# Nanobody design against a Micrococcaceae Hpt domain protein

The target is an Hpt domain-containing protein from Micrococcaceae; the sequence used may be just one domain of it. The binding site combines a helix near the C-terminus with the acidic N-terminal segment.

Target sequence: MPEEALFDPQIIHTLAANLGNKALAYRFLSDYLDLLPRRKSRIIDALGDRDPEVAMDAILSLKITSAMVGAQDAENRCRILQSLVTQGNLGTAALEATALGNSIDALAADAQQILTFHDLLSPGGG

Starting nanobody (VHH): QVQLQESGGGLVQAGGSLRLSCAKSGRTSSFNIVGWFRQAPGKEREFVAAILTRALLTNYADSVKGRFTILRDKGMNTAYLQMNSLEPEDTAVYYCAAISNSPRSRRRYTFWGQGTQVTVSS

This is the structural model for those sequences.
């Protein structure tokens, strides 16, 4: 798979237009980044425990927030997982969750670079 | 990690143009921050411009806005600094730099090239 960005290059402009200003866009992206590790582990653990109700809640939490930030690959993978869990196909869902985990790790790296560049624009830079 | 090498410096008359290149090796994420700095003899190193290469986000020092442009090469790890309308005050050694992905080093340029000399004559 290519190491291309997993966010739209215009993500901050898109979020700012949807949320009303750039400060809200950066805060939303920061919150999304902060929750990614927990959201990833909730999905993987619930599927490993064969708990479809907890798995569905975890999958929907990530799906909705990924849609909001425009992380389309993560959203699409969550939709696939949702379908598999609904069908009772937890074995295939667990395999698909590994691919989601890799996508989440790449999203976190991209989000961190965007947030770091924003911090460099702050007047406190010396 | 990241290794940086500048090129494209030289001697140019005032009003002229140069394009500097920063060849970058190593891979940390799909978004990378590259900056350009310069240092004239007897002066402190100063910020010139920076880019987050995939998000089209740039920042320029006031002294170069409108004259300098950061460019990038899609699919390659090369950044460029296009310098137009050069003035004698732009004479300096120009460095490219990159930010480490280490949490302790974020907000700091920790990888530096060797520099390339730009001389603008009157």
């Amino acid at each position: 798979m290519p190491e291309e960005a997993l966010f739209d290059p215009q993500i901050i402009h898109t979020l700012a237009a949807n949320l009303g200003n750039k400060a809200l866009a950066y805060r939303f992206l920061s919150d999304y980044l902060d929750l990614l590790p927990r959201r990833k582990s909730r999905i993987i653990d619930a599927l490993g425990d064969r708990d479809p109700e907890v798995a569905m809640d975890a999958i929907l939490s990530l799906k909705i927030t990924s849609a909001m930030v425009g992380a389309q690959d993560a959203e699409n993978r969550c939709r696939i997982l949702q379908s598999l869990v609904t069908q009772g196909n937890l074995g295939t869902a667990a395999l698909e969750a590994t691919a989601l985990g890799n996508s989440i790790d790449a999203l976190a790296a991209d989000a961190q670079q965007i947030l770091t560049f924003h911090d460099l624009l702050s007047p406190g830079g010396g | 990690q990241v290794q940086l090498q500048e090129s494209g410096g030289g001697l140019v008359q005032a009003g002229g143009s140069l394009r500097l290149s920063c060849a970058k090796s190593g891979r940390t994420s799909s978004f990378n921050i590259v900056g350009w700095f310069r240092q004239a003899p007897g002066k402190e190193r100063e910020f010139v411009a920076a880019i987050l290469t995939r998000a089209l986000l740039t920042n320029y020092a006031d002294s170069v806005k409108g004259r300098f442009t950061i460019l990038r090469d899609k699919g390659m790890n090369t950044a460029y600094l296009q310098m137009n309308s050069l003035e004698p005050e732009d004479t300096a050694v120009y460095y490219c730099a990159a930010i480490s992905n280490s949490p302790r080093s974020r907000r700091r340029y920790t990888f530096w090239g060797q520099g390339t000399q730009v001389t603008v004559s009157s």

All structures and outcomes here are computed, so effects on binding are plausible estimates and not measurements. Residues are numbered sequentially along each chain, without an antibody numbering scheme. Each candidate is made from, and compared with, the best design so far, called the baseline.

At the start, the binder's Phe31, Ile33, Leu52, Leu57, Asn59 and Ile99 cover the target helix from Asp110 to Leu121. Salt bridges join binder Arg27 to target Glu3 and binder Arg107 to target Asp119.

## CDR2 and its flanking loops

The first candidate combines Ser30Ile, Ile51Leu, Leu52Phe and Leu56Pro, and its predicted target engagement is reduced relative to the baseline. The model cannot place it reliably. In the baseline, Ser30 hydrogen bonds to target Asp110, which isoleucine's side chain cannot do, and Leu52 fits against target Gln113, Ile114 and Phe117, where a ring may be too bulky. No single change can be blamed.

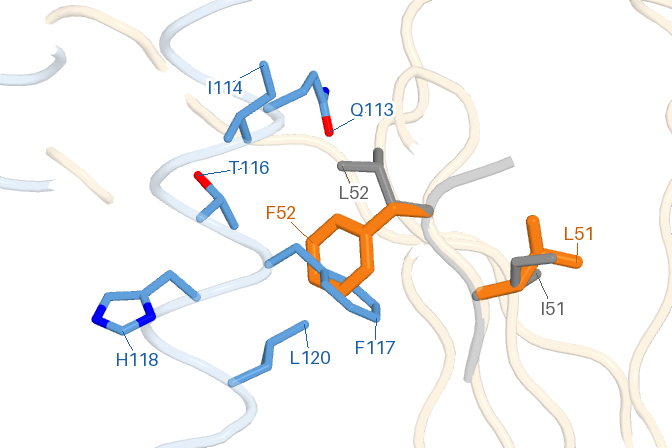
Leu52Phe and Ile51Leu laid onto the baseline pose near target Gln113, Ile114 and Phe117, with old side chains gray, new ones orange and target residues blue. Each close-up shows one of several predicted models, with close polar atoms joined by dashes; the description keeps to bonds found in a majority of the models.

Predicted binding by the Tyr109Arg variant resembles that of the baseline, which stays. Tyr109, in CDR3, only grazes target Leu120, and arginine finds no lasting partner. The pose shifts: binder Phe47 reaches target Leu121 and Asn59 reaches Phe117, while the Arg107 salt bridge and a hydrogen bond from binder Asn101 to target Gln113 disappear. Gains and losses appear to cancel.

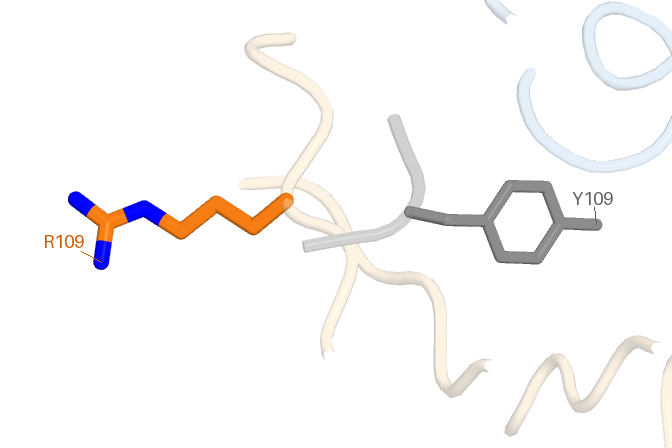
Tyr109Arg, with the old binder laid onto the new pose and no target residue close enough to draw.

The candidate with Asn32Arg, Ile51Met, Arg54Gly and Ala55Ser is dropped, as it is predicted to bind worse. Its pose is uncertain. Of the replaced residues, only Arg54 makes a firm contact, with target Glu4. Glycine removes that side chain and its positive charge from an acidic region, a plausible but unisolated cause.

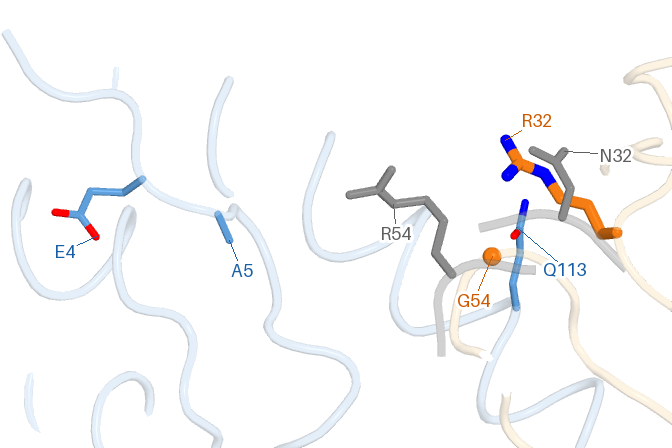
Arg54Gly and Asn32Arg with target Glu4, Ala5 and Gln113.

Together, Leu52Glu, Leu57Thr and Arg107Lys reduce predicted engagement, and no dependable pose emerges. Both baseline leucines lie against target Phe117, so these changes put a charge and a small polar group on a hydrophobic surface, which is probably costly. Lysine keeps the charge that pairs with target Asp119, though with different geometry.

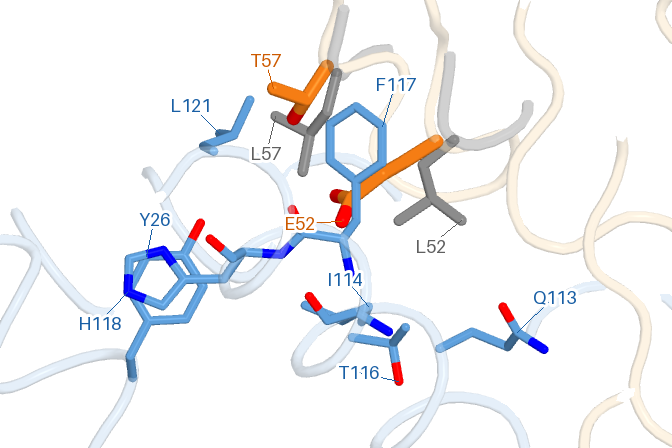
Leu52Glu and Leu57Thr laid onto the baseline pose near target Gln113, Ile114 and Phe117.

With Ile51Asp, Leu57Tyr and Tyr109Lys, predicted binding trails the baseline. No convincing complex forms. Ile51 has little contact with the target, but this position usually faces the nanobody core, where aspartate could disturb the fold. Tyrosine may also be too large for Leu57's place on target Phe117.

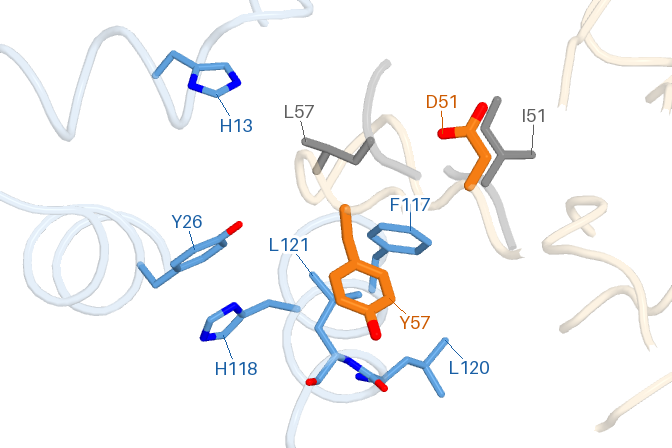
Leu57Tyr and Ile51Asp laid onto the baseline pose near target His13, Tyr26 and Phe117.

Leu57Ile alone is predicted to bind worse and is dropped. Leucine's contact with target Phe117 gives way to an unsettled pose. Isoleucine is equally hydrophobic but branches closer to the backbone, so shape seems to matter in this setting.

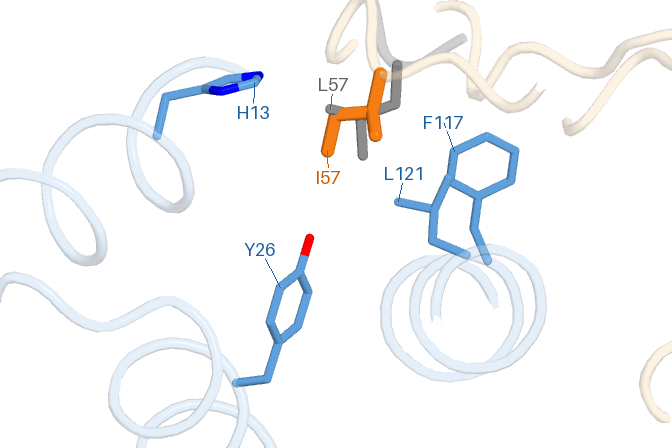
Leu57Ile with target His13, Tyr26, Phe117 and Leu121.

## CDR3 and the far end of the helix

The predicted effect of Ser29Ile, Ile99Val and Arg107Thr is neutral, and the baseline stays. Ile29 has no regular partner, the shorter Val99 only brushes target Leu120, and Thr107 gives up the salt bridge to target Asp119. The pose shifts, and binder Arg54 gains a salt bridge with target Asp110, which may compensate. The Asp119 pairing looks dispensable.

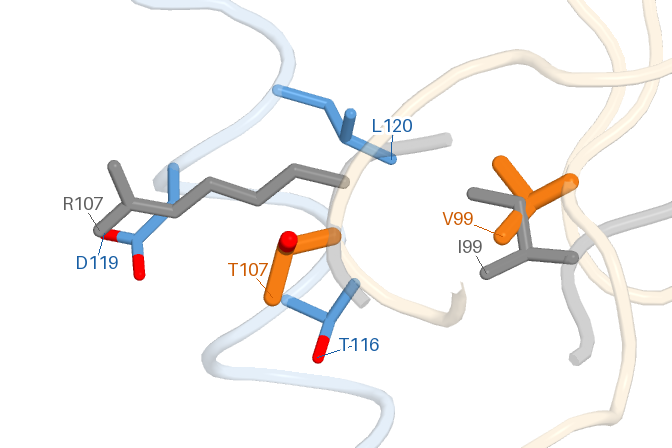
Arg107Thr and Ile99Val with target Thr116, Asp119 and Leu120.

## The CDR2 tip and the target's N-terminal segment

Predicted binding by the Ala55Ile, Leu56Arg and Leu57Ile variant surpasses that of the baseline, and it becomes the new baseline. Where Ala55 merely skimmed target Pro9, Ile55 nestles against Ala5, Phe7, Asp110 and Ile114. Ile57 keeps the contact with Phe117 and adds Pro9 and Ile114, while Arg56 lightly meets Pro9. In the shifted pose, binder Arg54 pairs with target Asp110, and binder Phe31 loses its contact there.

The larger hydrophobic tip probably helps by bridging the N-terminal segment and the helix. Since Leu57Ile was unfavorable alone, its effect seems to depend on its neighbors.

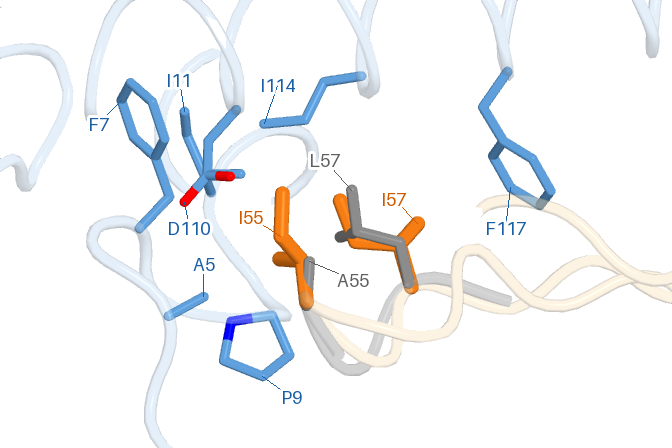
Ala55Ile and Leu57Ile with target Ala5, Phe7, Pro9, Asp110, Ile114 and Phe117, the old binder laid onto the new pose.

The candidate carrying Ile55Leu, Ile57Leu, Arg107Thr and Tyr109Phe is a drop, predicted to bind far worse. The model finds no trustworthy placement. Arg107Thr was tolerated in an earlier combination and Tyr109 has no stable contact, so suspicion falls on the leucines, which may not reproduce the isoleucines' fit around target Ile114.

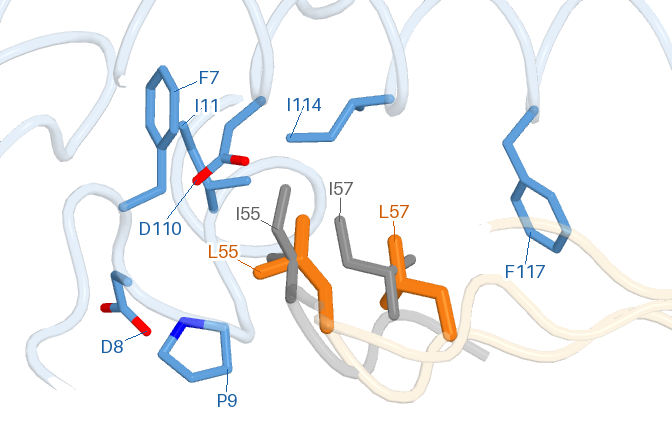
Ile55Leu and Ile57Leu with target Phe7, Pro9, Asp110, Ile114 and Phe117.

Ile51Asp, Ile55Met and Arg107Leu sharply reduce predicted engagement, leaving the pose unresolved. Flexible methionine replaces the compact isoleucine beside target Phe7 and Ile114, and leucine cannot pair with target Asp119. Aspartate at binder position 51 may again unsettle the fold, so the causes cannot be separated.

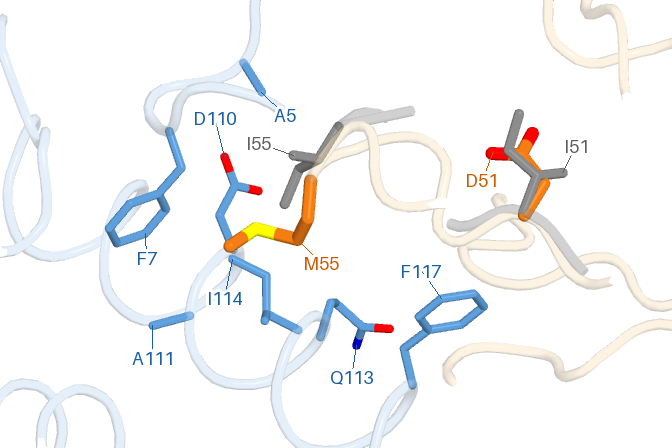
Ile55Met and Ile51Asp laid onto the baseline pose near target Phe7, Asp110, Ile114 and Phe117.

Predicted binding by the Arg56Tyr variant falls behind the baseline. Both side chains make only glancing contact with target Pro9, and binder Met76 even gains a contact with target Pro2. The contacts do not explain the decline, though losing a positive charge near an acidic target might contribute.

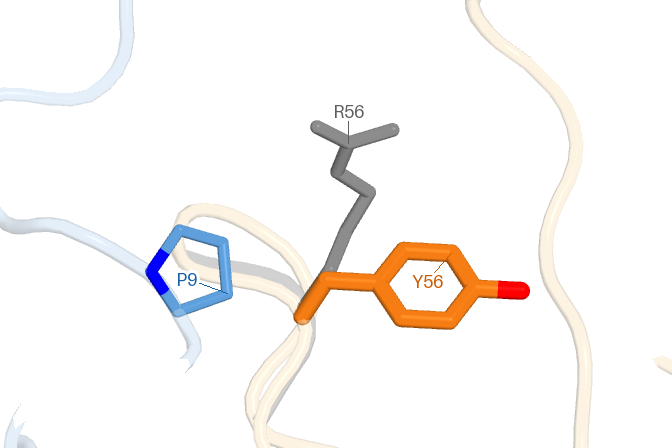
Arg56Tyr with target Pro9.

## CDR1, CDR3 and the middle of the helix

Phe31Leu brings no predicted gain or loss and is not kept. Phe31 lay against the helix in the starting design, but in the current pose neither it nor leucine holds a contact with the target.

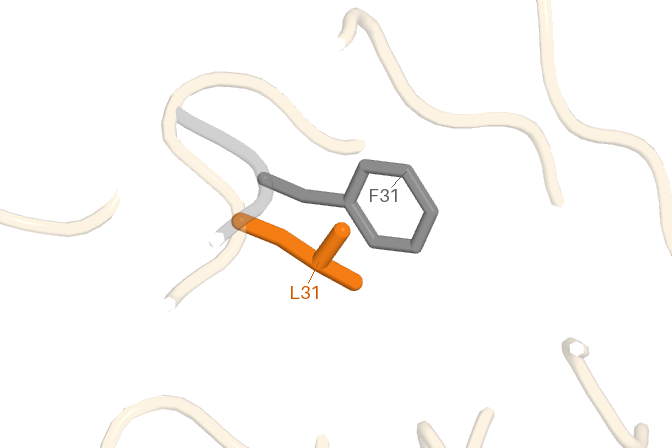
Phe31Leu, with no target residue close enough to draw.

With Ser102Asp, predicted engagement is comparable to the baseline, which stays. Neither residue at this CDR3 position contacts the target consistently, so the added charge probably faces solvent.

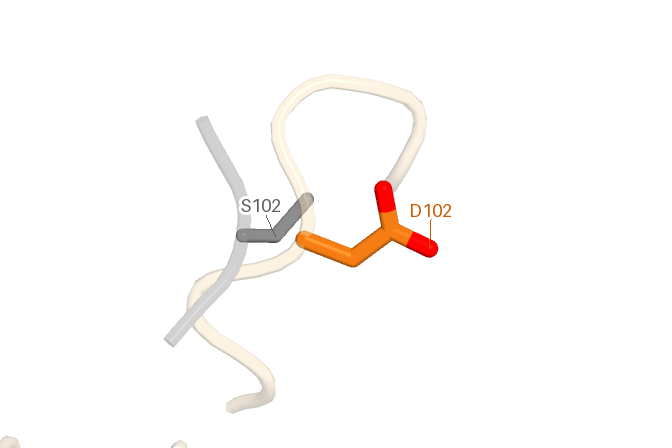
Ser102Asp, with no target residue within drawing range.

Predicted binding by the Asn32Met variant far surpasses the baseline, and the change is carried forward. Asn32 both hydrogen bonds to and rests against target Gln113; methionine keeps only the packing. Elsewhere, binder Arg54 gains a hydrogen bond to the backbone of target Glu3 and Arg56 settles onto Pro9, while Ile33 loses Leu120 and Arg107 loses its packing against Asp119.

This single change accounts for the gain. A likely reason is that a long nonpolar side chain covers the glutamine's aliphatic stem, which here is worth more than an exposed hydrogen bond.

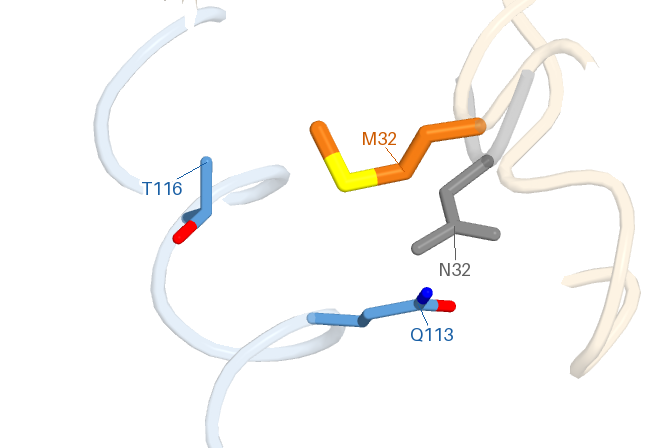
Asn32Met with target Gln113 and Thr116.

## CDR2 around Asp110 and Phe117

The Leu52Met, Ile55Val, Asn59Leu and Ile99Val candidate is dropped, with much weaker predicted binding and no reliable pose. All these positions touch the target in the baseline: Leu52 and Ile55 around Ile114, Asn59 at Leu121 and Ile99 at Leu120. The changes look mild, but a smaller residue at 55 and a more flexible one at 52 could loosen the central fit.

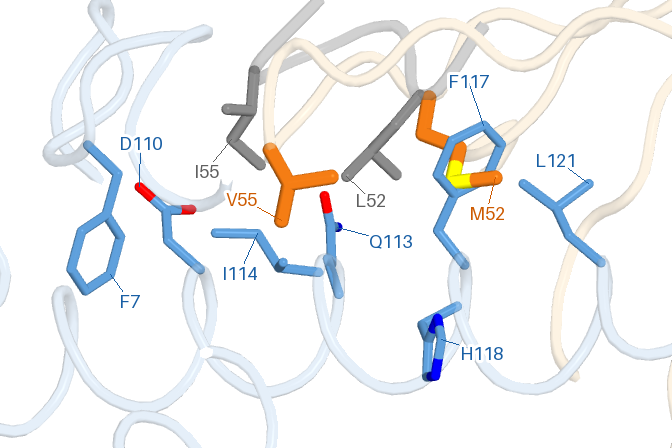
Ile55Val and Leu52Met laid onto the baseline pose near target Phe7, Ile114 and Phe117.

Leu52Phe, Arg54Lys and Ile57Leu greatly reduce predicted engagement, and the model cannot settle on a complex. Baseline Arg54 forms a salt bridge with target Asp110 and hydrogen bonds to the backbone of Pro2, Glu3 and Glu4. Lysine keeps the charge but lacks the broad guanidinium group suited to that network. The other changes reshape the contact with target Phe117 and may share the blame.

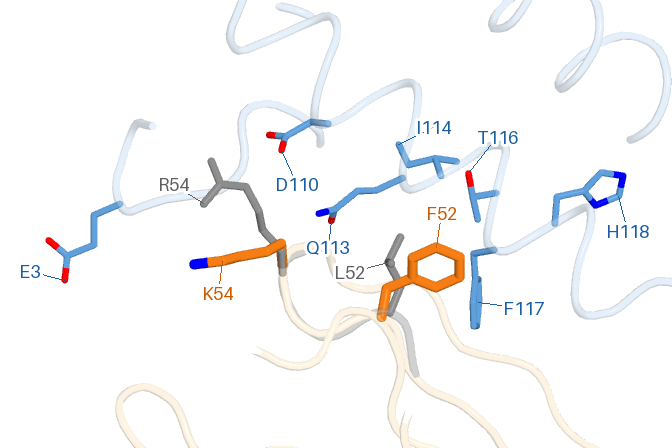
Arg54Lys and Leu52Phe laid onto the baseline pose near target Glu3, Asp110, Ile114 and Phe117.

With Ile33Ala, Arg54Phe and Ile55Ser, predicted binding trails far behind the baseline. The pose is again undefined. Alanine shortens the side chain that meets target Phe117, phenylalanine cannot make arginine's polar bonds, and serine removes hydrophobic bulk beside target Ala5 and Ile114. Any of these could contribute.

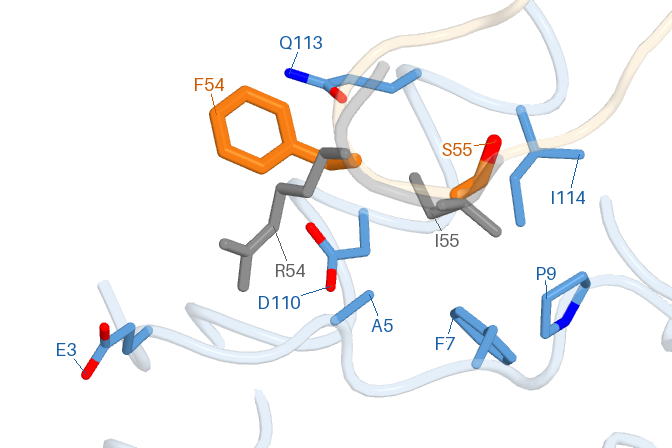
Arg54Phe and Ile55Ser laid onto the baseline pose near target Glu3, Ala5, Asp110 and Ile114.

## CDR1 and the Leu120 edge

The candidate with Thr28Pro, Ser29Ile, Ile99Val and Tyr109Phe is a keeper, predicted to bind better than the baseline. Binder positions 28 and 29 have no persistent target contact before or after. Val99 eases away from target Leu120, while Phe109 rests against it as Tyr109 did not. Removing the hydroxyl may suit this nonpolar spot, and proline may stiffen CDR1, but no variant isolates either effect.

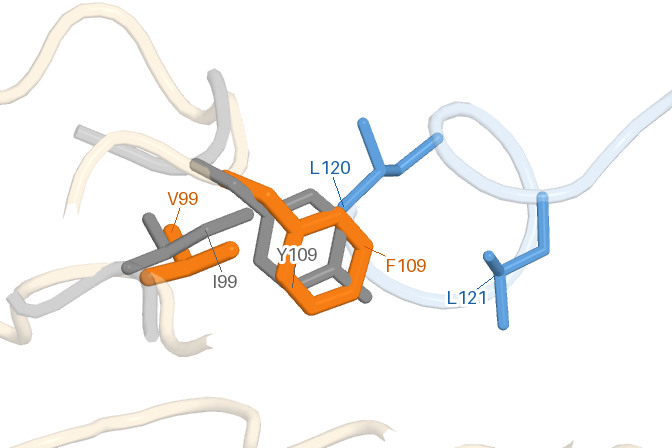
Ile99Val and Tyr109Phe with target Leu120 and Leu121.

## The resulting interface

That candidate is the best design overall, with a confidently modelled interface and far better predicted binding than the start. It carries Thr28Pro, Ser29Ile, Asn32Met, Ala55Ile, Leu56Arg, Leu57Ile, Ile99Val and Tyr109Phe.

Final sequence: QVQLQESGGGLVQAGGSLRLSCAKSGRPISFMIVGWFRQAPGKEREFVAAILTRIRITNYADSVKGRFTILRDKGMNTAYLQMNSLEPEDTAVYYCAAVSNSPRSRRRFTFWGQGTQVTVSS

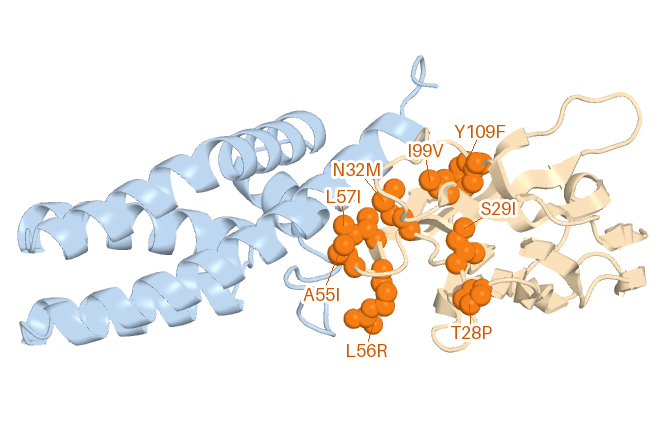
The final complex, with the target pale blue, the binder pale orange and side chains that differ from the start as orange spheres.

## What this target wants from a binder

The predictions favor closely fitted hydrophobic side chains around target Ile114 and Phe117. Binder Leu52, Ile55 and Ile57 form the center, supported by Ile33, and the isoleucines at 55 and 57 also reach the target's N-terminal segment. Methionine at binder position 32, against target Gln113 and Thr116, is the clearest single gain. At the helix's far end, binder Phe109 covers target Leu120, and Phe47 and Asn59 meet Leu121.

For polar contacts, the predictions favor arginine at binder position 54, linking target Asp110 to the N-terminal backbone, and prefer arginine to tyrosine at 56. Binder Lys74 pairs with target Glu4, and Asn101 hydrogen bonds to target Gln113. Binder positions 31 and 102 tolerate the changes tried, and the salt bridge to target Asp119 appears optional.

The predictions argue against replacing binder Ile51, Leu52 or Arg54, or exchanging the paired isoleucines at 55 and 57, even for similar residues. Most of that evidence comes from combined changes, so it applies more firmly to CDR2 as a whole than to any one position.